# Substitutions in a helical minibinder against a DUF192 protein

A tryptophan, set among phenylalanines on a short helical stretch, was the most distinctive residue of this site. The target was a DUF192 domain-containing protein from a Clostridiales bacterium, possibly just one domain of it, and the binder was a 92-residue helical miniprotein. All structures were computer models, and every effect on binding was predicted from them rather than measured.

Target sequence: MNIPREPLARALTENDEVLFNRVIIAHSFWQKLFGLLPYPPLQPGEAMLLPYTRRVHTFGMRFHIDVGYLDKEGRLLYVETLPPQRLGSFLRAAAHVLEAPKGSLENLPPRSRILFAPLQGETTPRETKSQTGSGVASR

Starting binder: MDEEFLEAFRKFRNNLAEFFKKEYDLSDKKTREKAESLLRLVDEIAKEDLRAYRRAKKRGDKKKMREIIAAYSEESGEGKTLRKIIARILGR

The target's helical stretch presented Phe29, Trp30, Leu33 and Phe34, while its loops supplied Leu37, Tyr52, Arg54, Arg55, His57 and Phe59. Each step altered the baseline, meaning the best design up to that point.

## Step 1: E44L

The E44L variant was predicted to bind far worse than the baseline. Binder Glu44, on helix 2, had only grazed target Arg55, yet with leucine there the complex could not be placed reliably. Losing an acid beside that arginine may have mattered more than the light contact suggested.

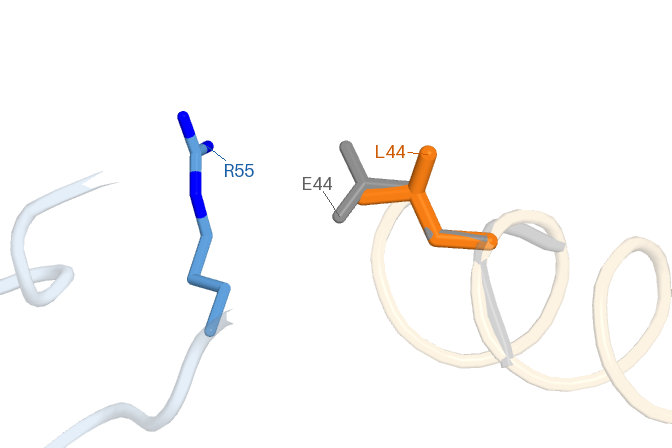
E44L laid onto the earlier pose by target Arg55, with the old side chain gray, the new one orange and target residues blue. Here and below, any dashes link polar atoms that lie close in one sampled model; the description keeps to bonds found in a majority of the models.

## Step 2: A71D

With A71D, the target was expected to be held more tightly. Binder Ala71, on helix 3, had rested on target Phe29 and made a backbone hydrogen bond to Trp30. Aspartate packed against both and hydrogen-bonded to the Phe29 backbone, plausibly because carboxylates suit the free amide groups at the start of a helix. Binder Leu38 also reached target Leu33, while Leu41 left target Leu87. This became the baseline.

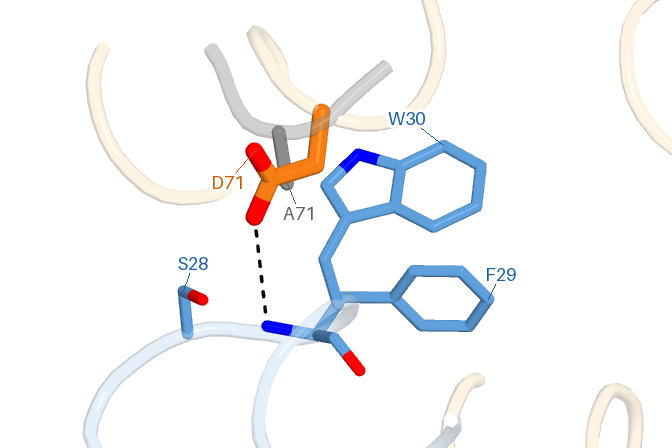
A71D beside target Ser28, Phe29 and Trp30.

## Step 3: K34F

Where K34F was made, predicted affinity was about preserved. Binder Lys34, on helix 2, had lain against target Phe59 and hydrogen-bonded to Gln85. Phenylalanine kept only the packing, and helix 4's contacts shifted away from target Leu37. Gains and losses may have cancelled, and lysine stayed.

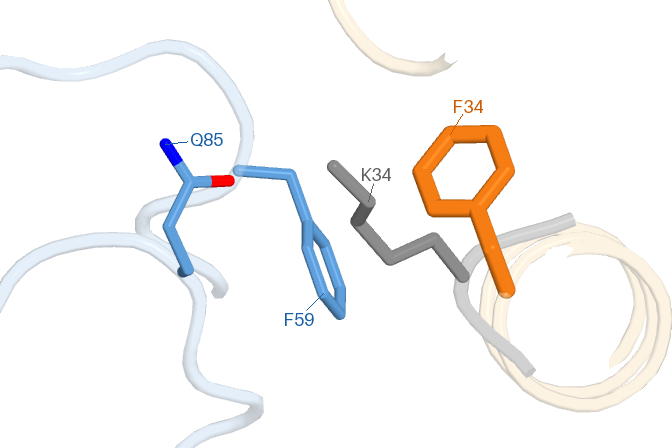
K34F with target Phe59 and Gln85.

## Step 4: R88Y+I89F

Against the baseline, R88Y+I89F came out far worse in the prediction. On helix 4, binder Arg88 had hydrogen-bonded to the backbone of target Leu37, and Ile89 had packed against target Leu37, His57 and Phe59. The variant had no dependable pose. Two new rings may have crowded this patch, but this step could not separate their effects.

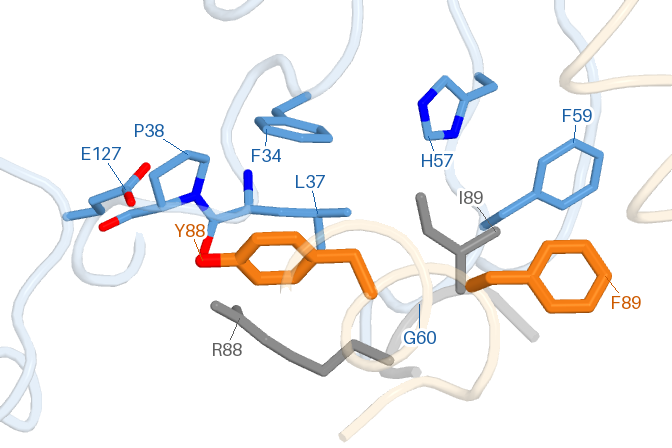
R88Y+I89F laid onto the earlier pose, with target residues including Leu37, His57 and Phe59.

## Step 5: E48R+D49S

Modelled with the target, E48R+D49S looked a much weaker binder. Both helix 2 acids had made only glancing contact, binder Glu48 with target Tyr52 and Arg54, and Asp49 with target Phe29 and Lys32. The new arginine packed on Tyr52 but brought positive charge close to Arg54, while serine removed an acid near Lys32. Either could have hurt on this basic surface.

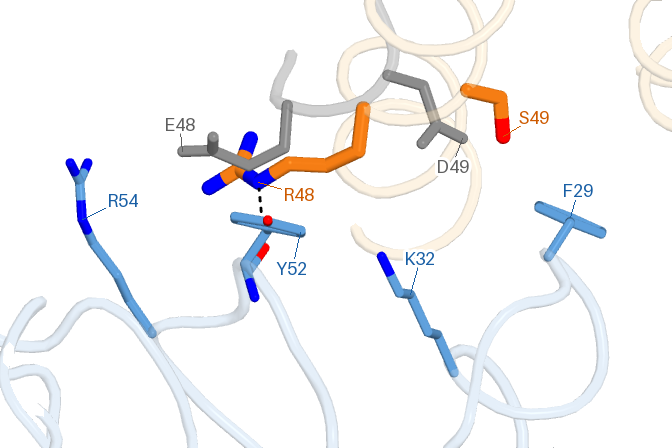
E48R+D49S near target Phe29, Lys32, Tyr52 and Arg54.

## Step 6: F12Y

The F12Y variant was computed to bind far worse than the baseline. On helix 1, binder residue 12 packed against target Phe29 and Trp30 with either ring, while Asp71 traded target Trp30 for Ser28. Those contacts hardly explained the drop, though the added hydroxyl may have fitted poorly in a tight, apolar spot.

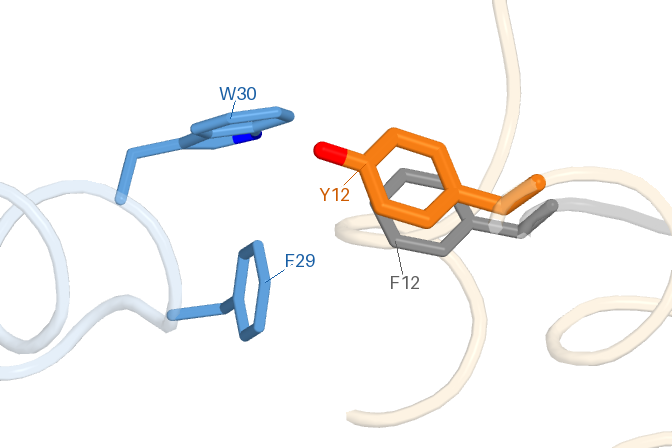
F12Y against target Phe29 and Trp30.

## Step 7: R88F

With R88F alone, the predicted hold on the target was far weaker. Binder Arg88 had both packed on target Leu37 and bonded to its backbone, and its replacement left no trustworthy pose. Phenylalanine cannot donate a side-chain hydrogen bond, which suggested that arginine served as a polar anchor.

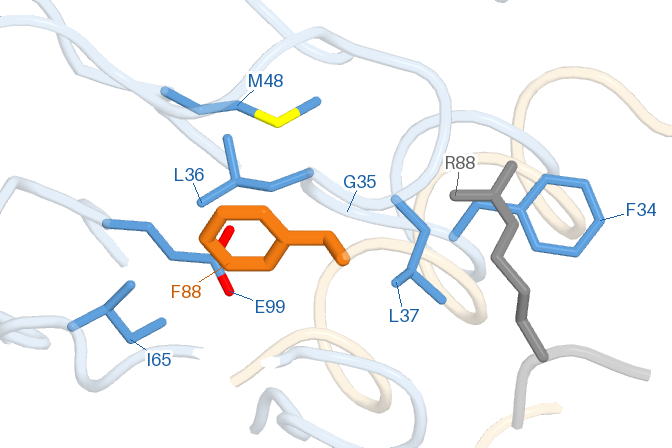
R88F laid onto the earlier pose, with target residues including Phe34, Gly35, Leu36 and Leu37.

## Step 8: G77I

G77I raised the predicted affinity. Binder Gly77, in the loop between helices 3 and 4, had made no lasting contact, and isoleucine only brushed target Trp30. More changed along helix 2, where binder Leu38 moved from target Leu33 to His57, Leu41 regained target Leu87, and Glu48 settled on target Tyr52. Replacing a flexible glycine may have reseated the binder. The substitution was carried forward.

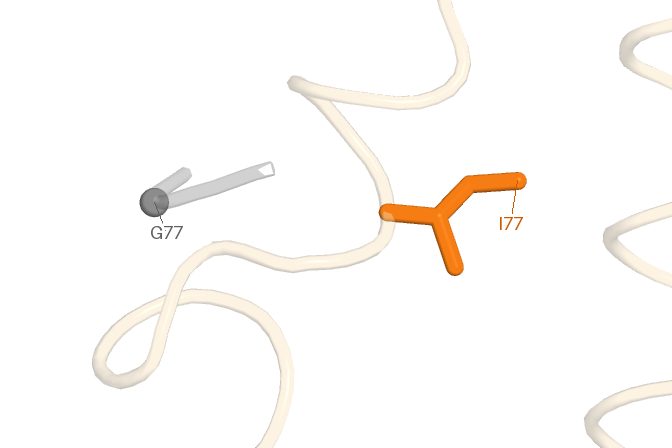
G77I with the old binder laid onto the new pose, and no target residue close enough to be drawn.

## Step 9: L38P

Next to the baseline, L38P was predicted to be far worse. Binder Leu38 had packed on target His57, and the proline variant found no reliable placement. Proline removes both the long apolar side chain and a backbone amide hydrogen, so it probably disturbed helix 2 as well as the contact.

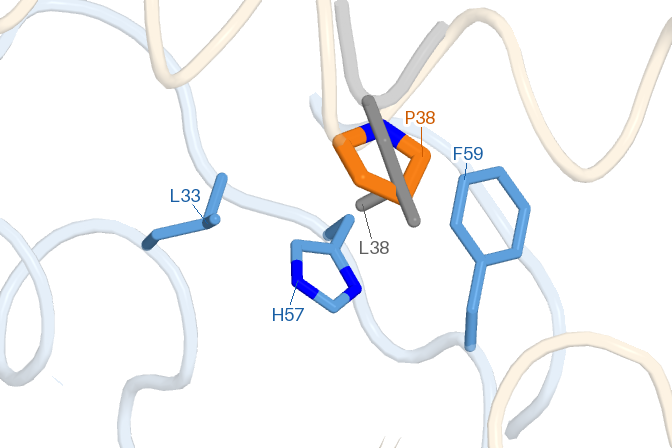
L38P laid onto the earlier pose by target Leu33, His57 and Phe59.

## Step 10: I89F

In the modelled complex, I89F appeared to bind much more weakly. Binder Ile89 had nestled among target Phe34, Leu37, His57 and Phe59. Phenylalanine lost Leu37, while binder Ser37 came off target Phe59 and Leu38 off target His57. The larger ring seemed to displace its neighbours.

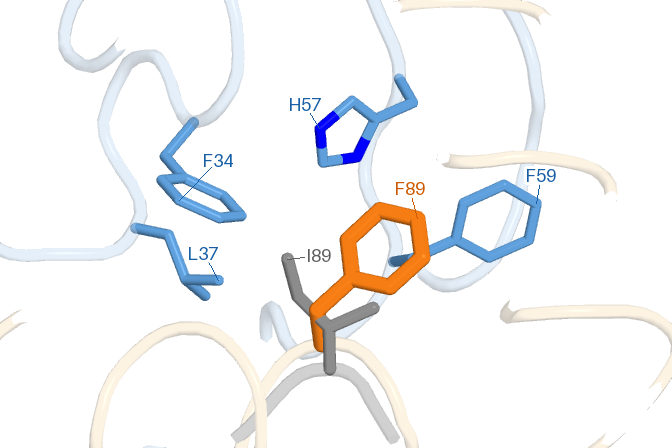
I89F with the old binder laid onto the new pose, among target Phe34, Leu37, His57 and Phe59.

## Step 11: V42I+R88M

The V42I+R88M variant was expected to be a far poorer binder than the baseline. On helix 2, binder residue 42 still packed against target Phe29 and Leu33. Binder Arg88, however, had been hydrogen-bonded to the backbones of target Leu37 and Gly60, which methionine merely skimmed. That loss was the likelier cause given R88F, although V42I was never tested alone.

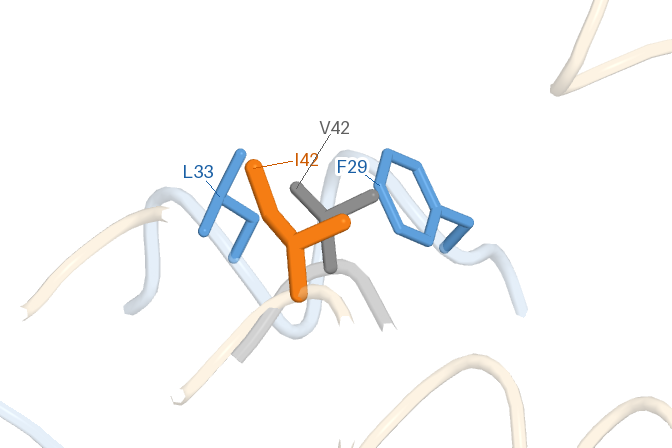
V42I against target Phe29 and Leu33.

## Step 12: L38N

With L38N, the target was predicted to be held far more weakly. Binder Leu38 had rested on target His57, and asparagine, like proline, gave no convincing pose. Both replacements are less hydrophobic than leucine and poorer helix formers, so either property could have been responsible.

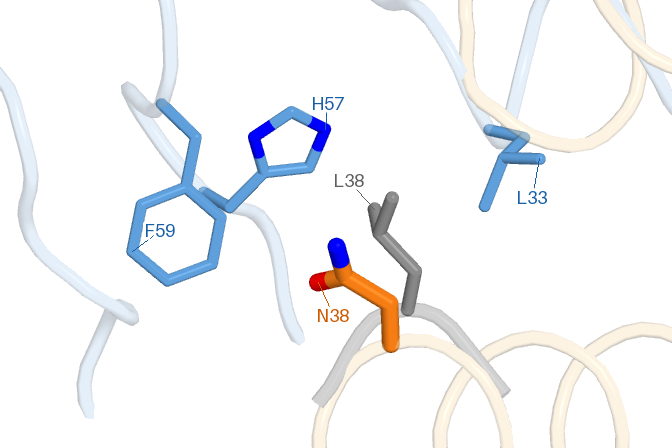
L38N laid onto the earlier pose by target Leu33, His57 and Phe59.

## Step 13: I85V

Where I85V was made, computed affinity fell. On helix 4, valine kept binder Ile85's packing against target Phe34, Leu37 and Pro38, but nearby Ile89 lost target His57. A small shift of the helix was possible, though the contacts gave no firm explanation.

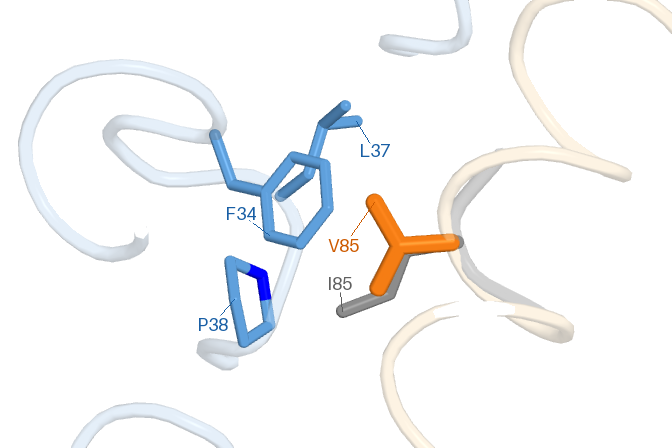
I85V with target Phe34, Leu37 and Pro38.

## Step 14: E48K

Compared with the baseline, E48K fared far worse in the prediction. Binder Glu48 had packed on target Tyr52, and with lysine the pose became uncertain. As with the earlier arginine at this position, repulsion from target Arg54 was a reasonable inference.

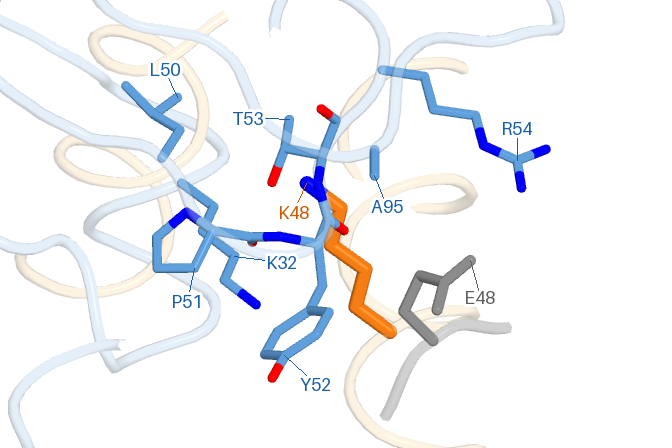
E48K laid onto the earlier pose, with target residues including Lys32, Tyr52 and Arg54.

## Step 15: R40I+I85N

Modelled on the target, R40I+I85N looked a stronger binder. Binder Arg40, on helix 2, had sat close to the like charge of target Arg55, whereas isoleucine made no persistent contact. Binder Glu44 now formed a salt bridge with that arginine and packed on target Phe90. At binder position 85, asparagine kept target Phe34 but gave up Leu37 and Pro38.

Relieved repulsion may have outweighed the lost packing, but neither substitution was isolated. Both entered the baseline.

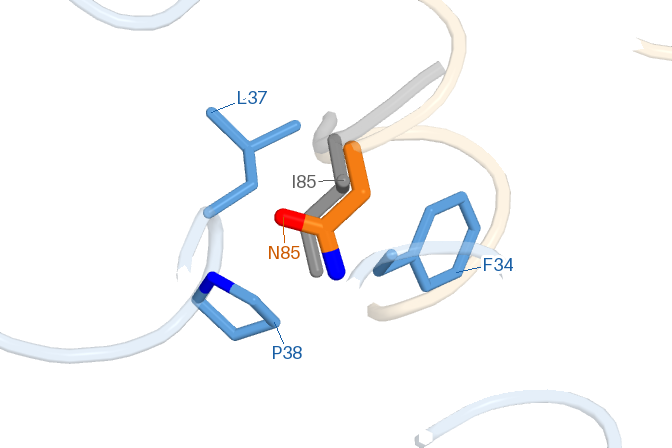
I85N with target Phe34, Leu37 and Pro38.

## Step 16: N14K+D71A

The N14K+D71A variant was predicted to bind about as well as the baseline. Binder residue 14, on helix 1, had no regular target contact in either form. Returning Asp71 to alanine kept the packing on target Phe29 but lost its backbone hydrogen bond and the Trp30 contact. Either aspartate mattered less by now or lysine compensated indirectly. Neither substitution was kept.

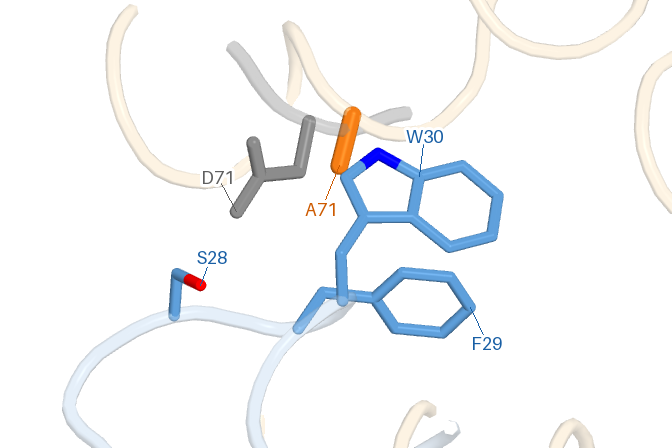
D71A beside target Ser28, Phe29 and Trp30.

## Step 17: I86F+I89Y

With I86F+I89Y, the expected grip on the target was far weaker. On helix 4, binder residue 86 kept target Phe34 and added Trp30, while residue 89 kept Phe59 and gained His57 but lost Phe34 and Leu37. Binder Glu44's salt bridge to target Arg55 also disappeared. This fitted the earlier signs of crowding at position 89, although I86F may have contributed.

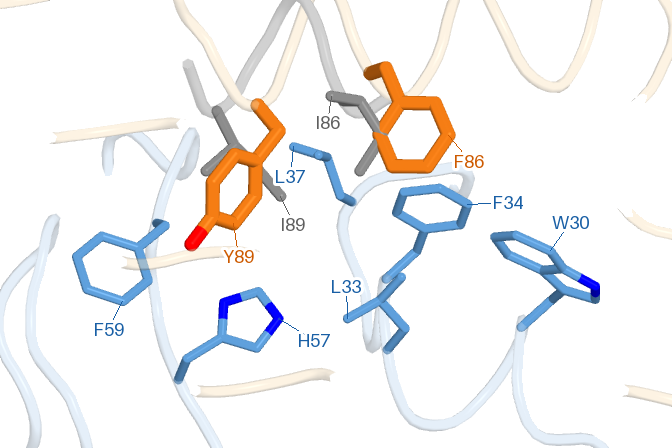
I86F+I89Y among target Trp30, Leu33, Phe34, Leu37, His57 and Phe59.

## Step 18: F12M

F12M improved the predicted affinity. Binder Phe12 had touched target Phe29 and Trp30, whereas methionine touched only Phe29. Binder Ser76 switched from packing on Trp30 to hydrogen-bonding with it, and Ile77 now packed against it. A slimmer, flexible apolar chain may have let the loop settle around the tryptophan, which also fitted the result with bulkier tyrosine. This became the baseline.

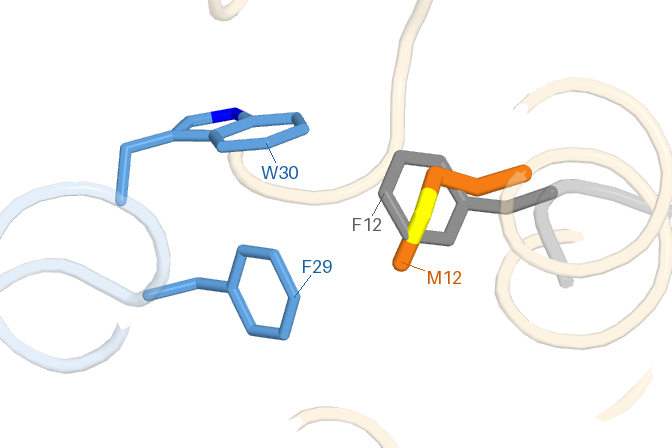
F12M by target Phe29 and Trp30.

## Step 19: R51K

Against the baseline, R51K was about equivalent in predicted binding. Binder residue 51, on helix 2, stayed positively charged and close to target Arg54, so any repulsion presumably remained. Arginine was retained.

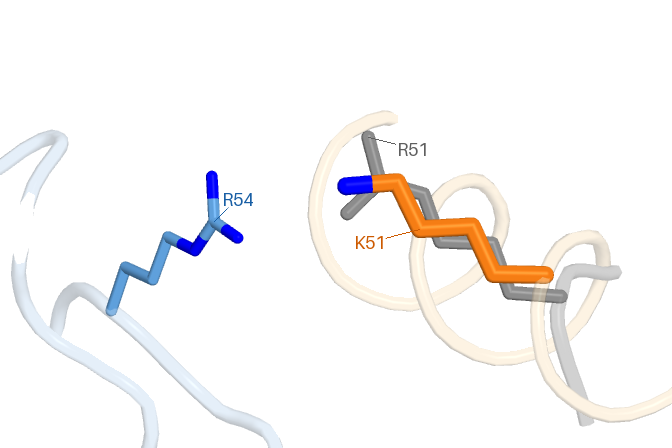
R51K near target Arg54.

## The resulting design

The best design came from step 18 and carried F12M+R40I+A71D+G77I+I85N. It was predicted to bind far better than the starting binder, with a confidently modelled interface.

Final binder: MDEEFLEAFRKMRNNLAEFFKKEYDLSDKKTREKAESLLILVDEIAKEDLRAYRRAKKRGDKKKMREIIADYSEESIEGKTLRKNIARILGR

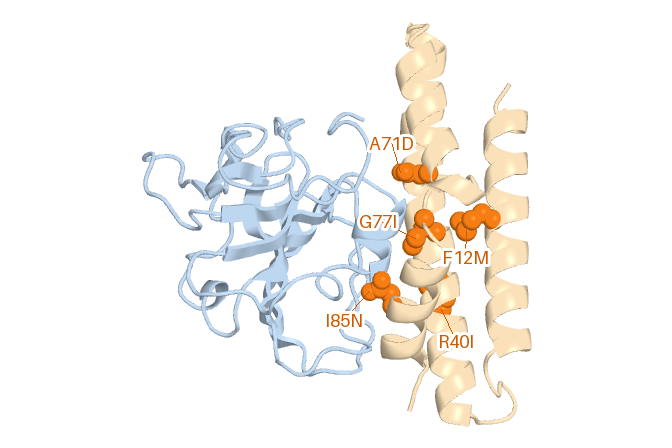
The whole final complex, with the target pale blue, the binder pale orange and the side chains that differ from the start as orange spheres.

## What this target wanted from a binder

Around target Phe29, Trp30 and Leu33, the predictions favored apolar packing from binder Met12, Val42, Ile45, Ile77 and Leu82, edged by hydrogen bonds from Asp71 and Ser76. At position 12, methionine was preferred to phenylalanine, and tyrosine was one to avoid. The benefit of Asp71 appeared to depend on context.

Toward target Leu37, His57 and Phe59, they favored aliphatic side chains at binder positions 38 and 89, with Arg88 bonding to the target backbone. Proline or asparagine at 38, rings at 89, and every tested replacement of Arg88 appeared only in variants with much weaker predicted binding.

Facing target Arg54 and Arg55, they favored binder Glu48 and Glu44, which both formed salt bridges in the final model. Positive charge at 48 and leucine at 44 were disfavored. A neutral residue at 40 also looked helpful, though it was tested only together with Asn85.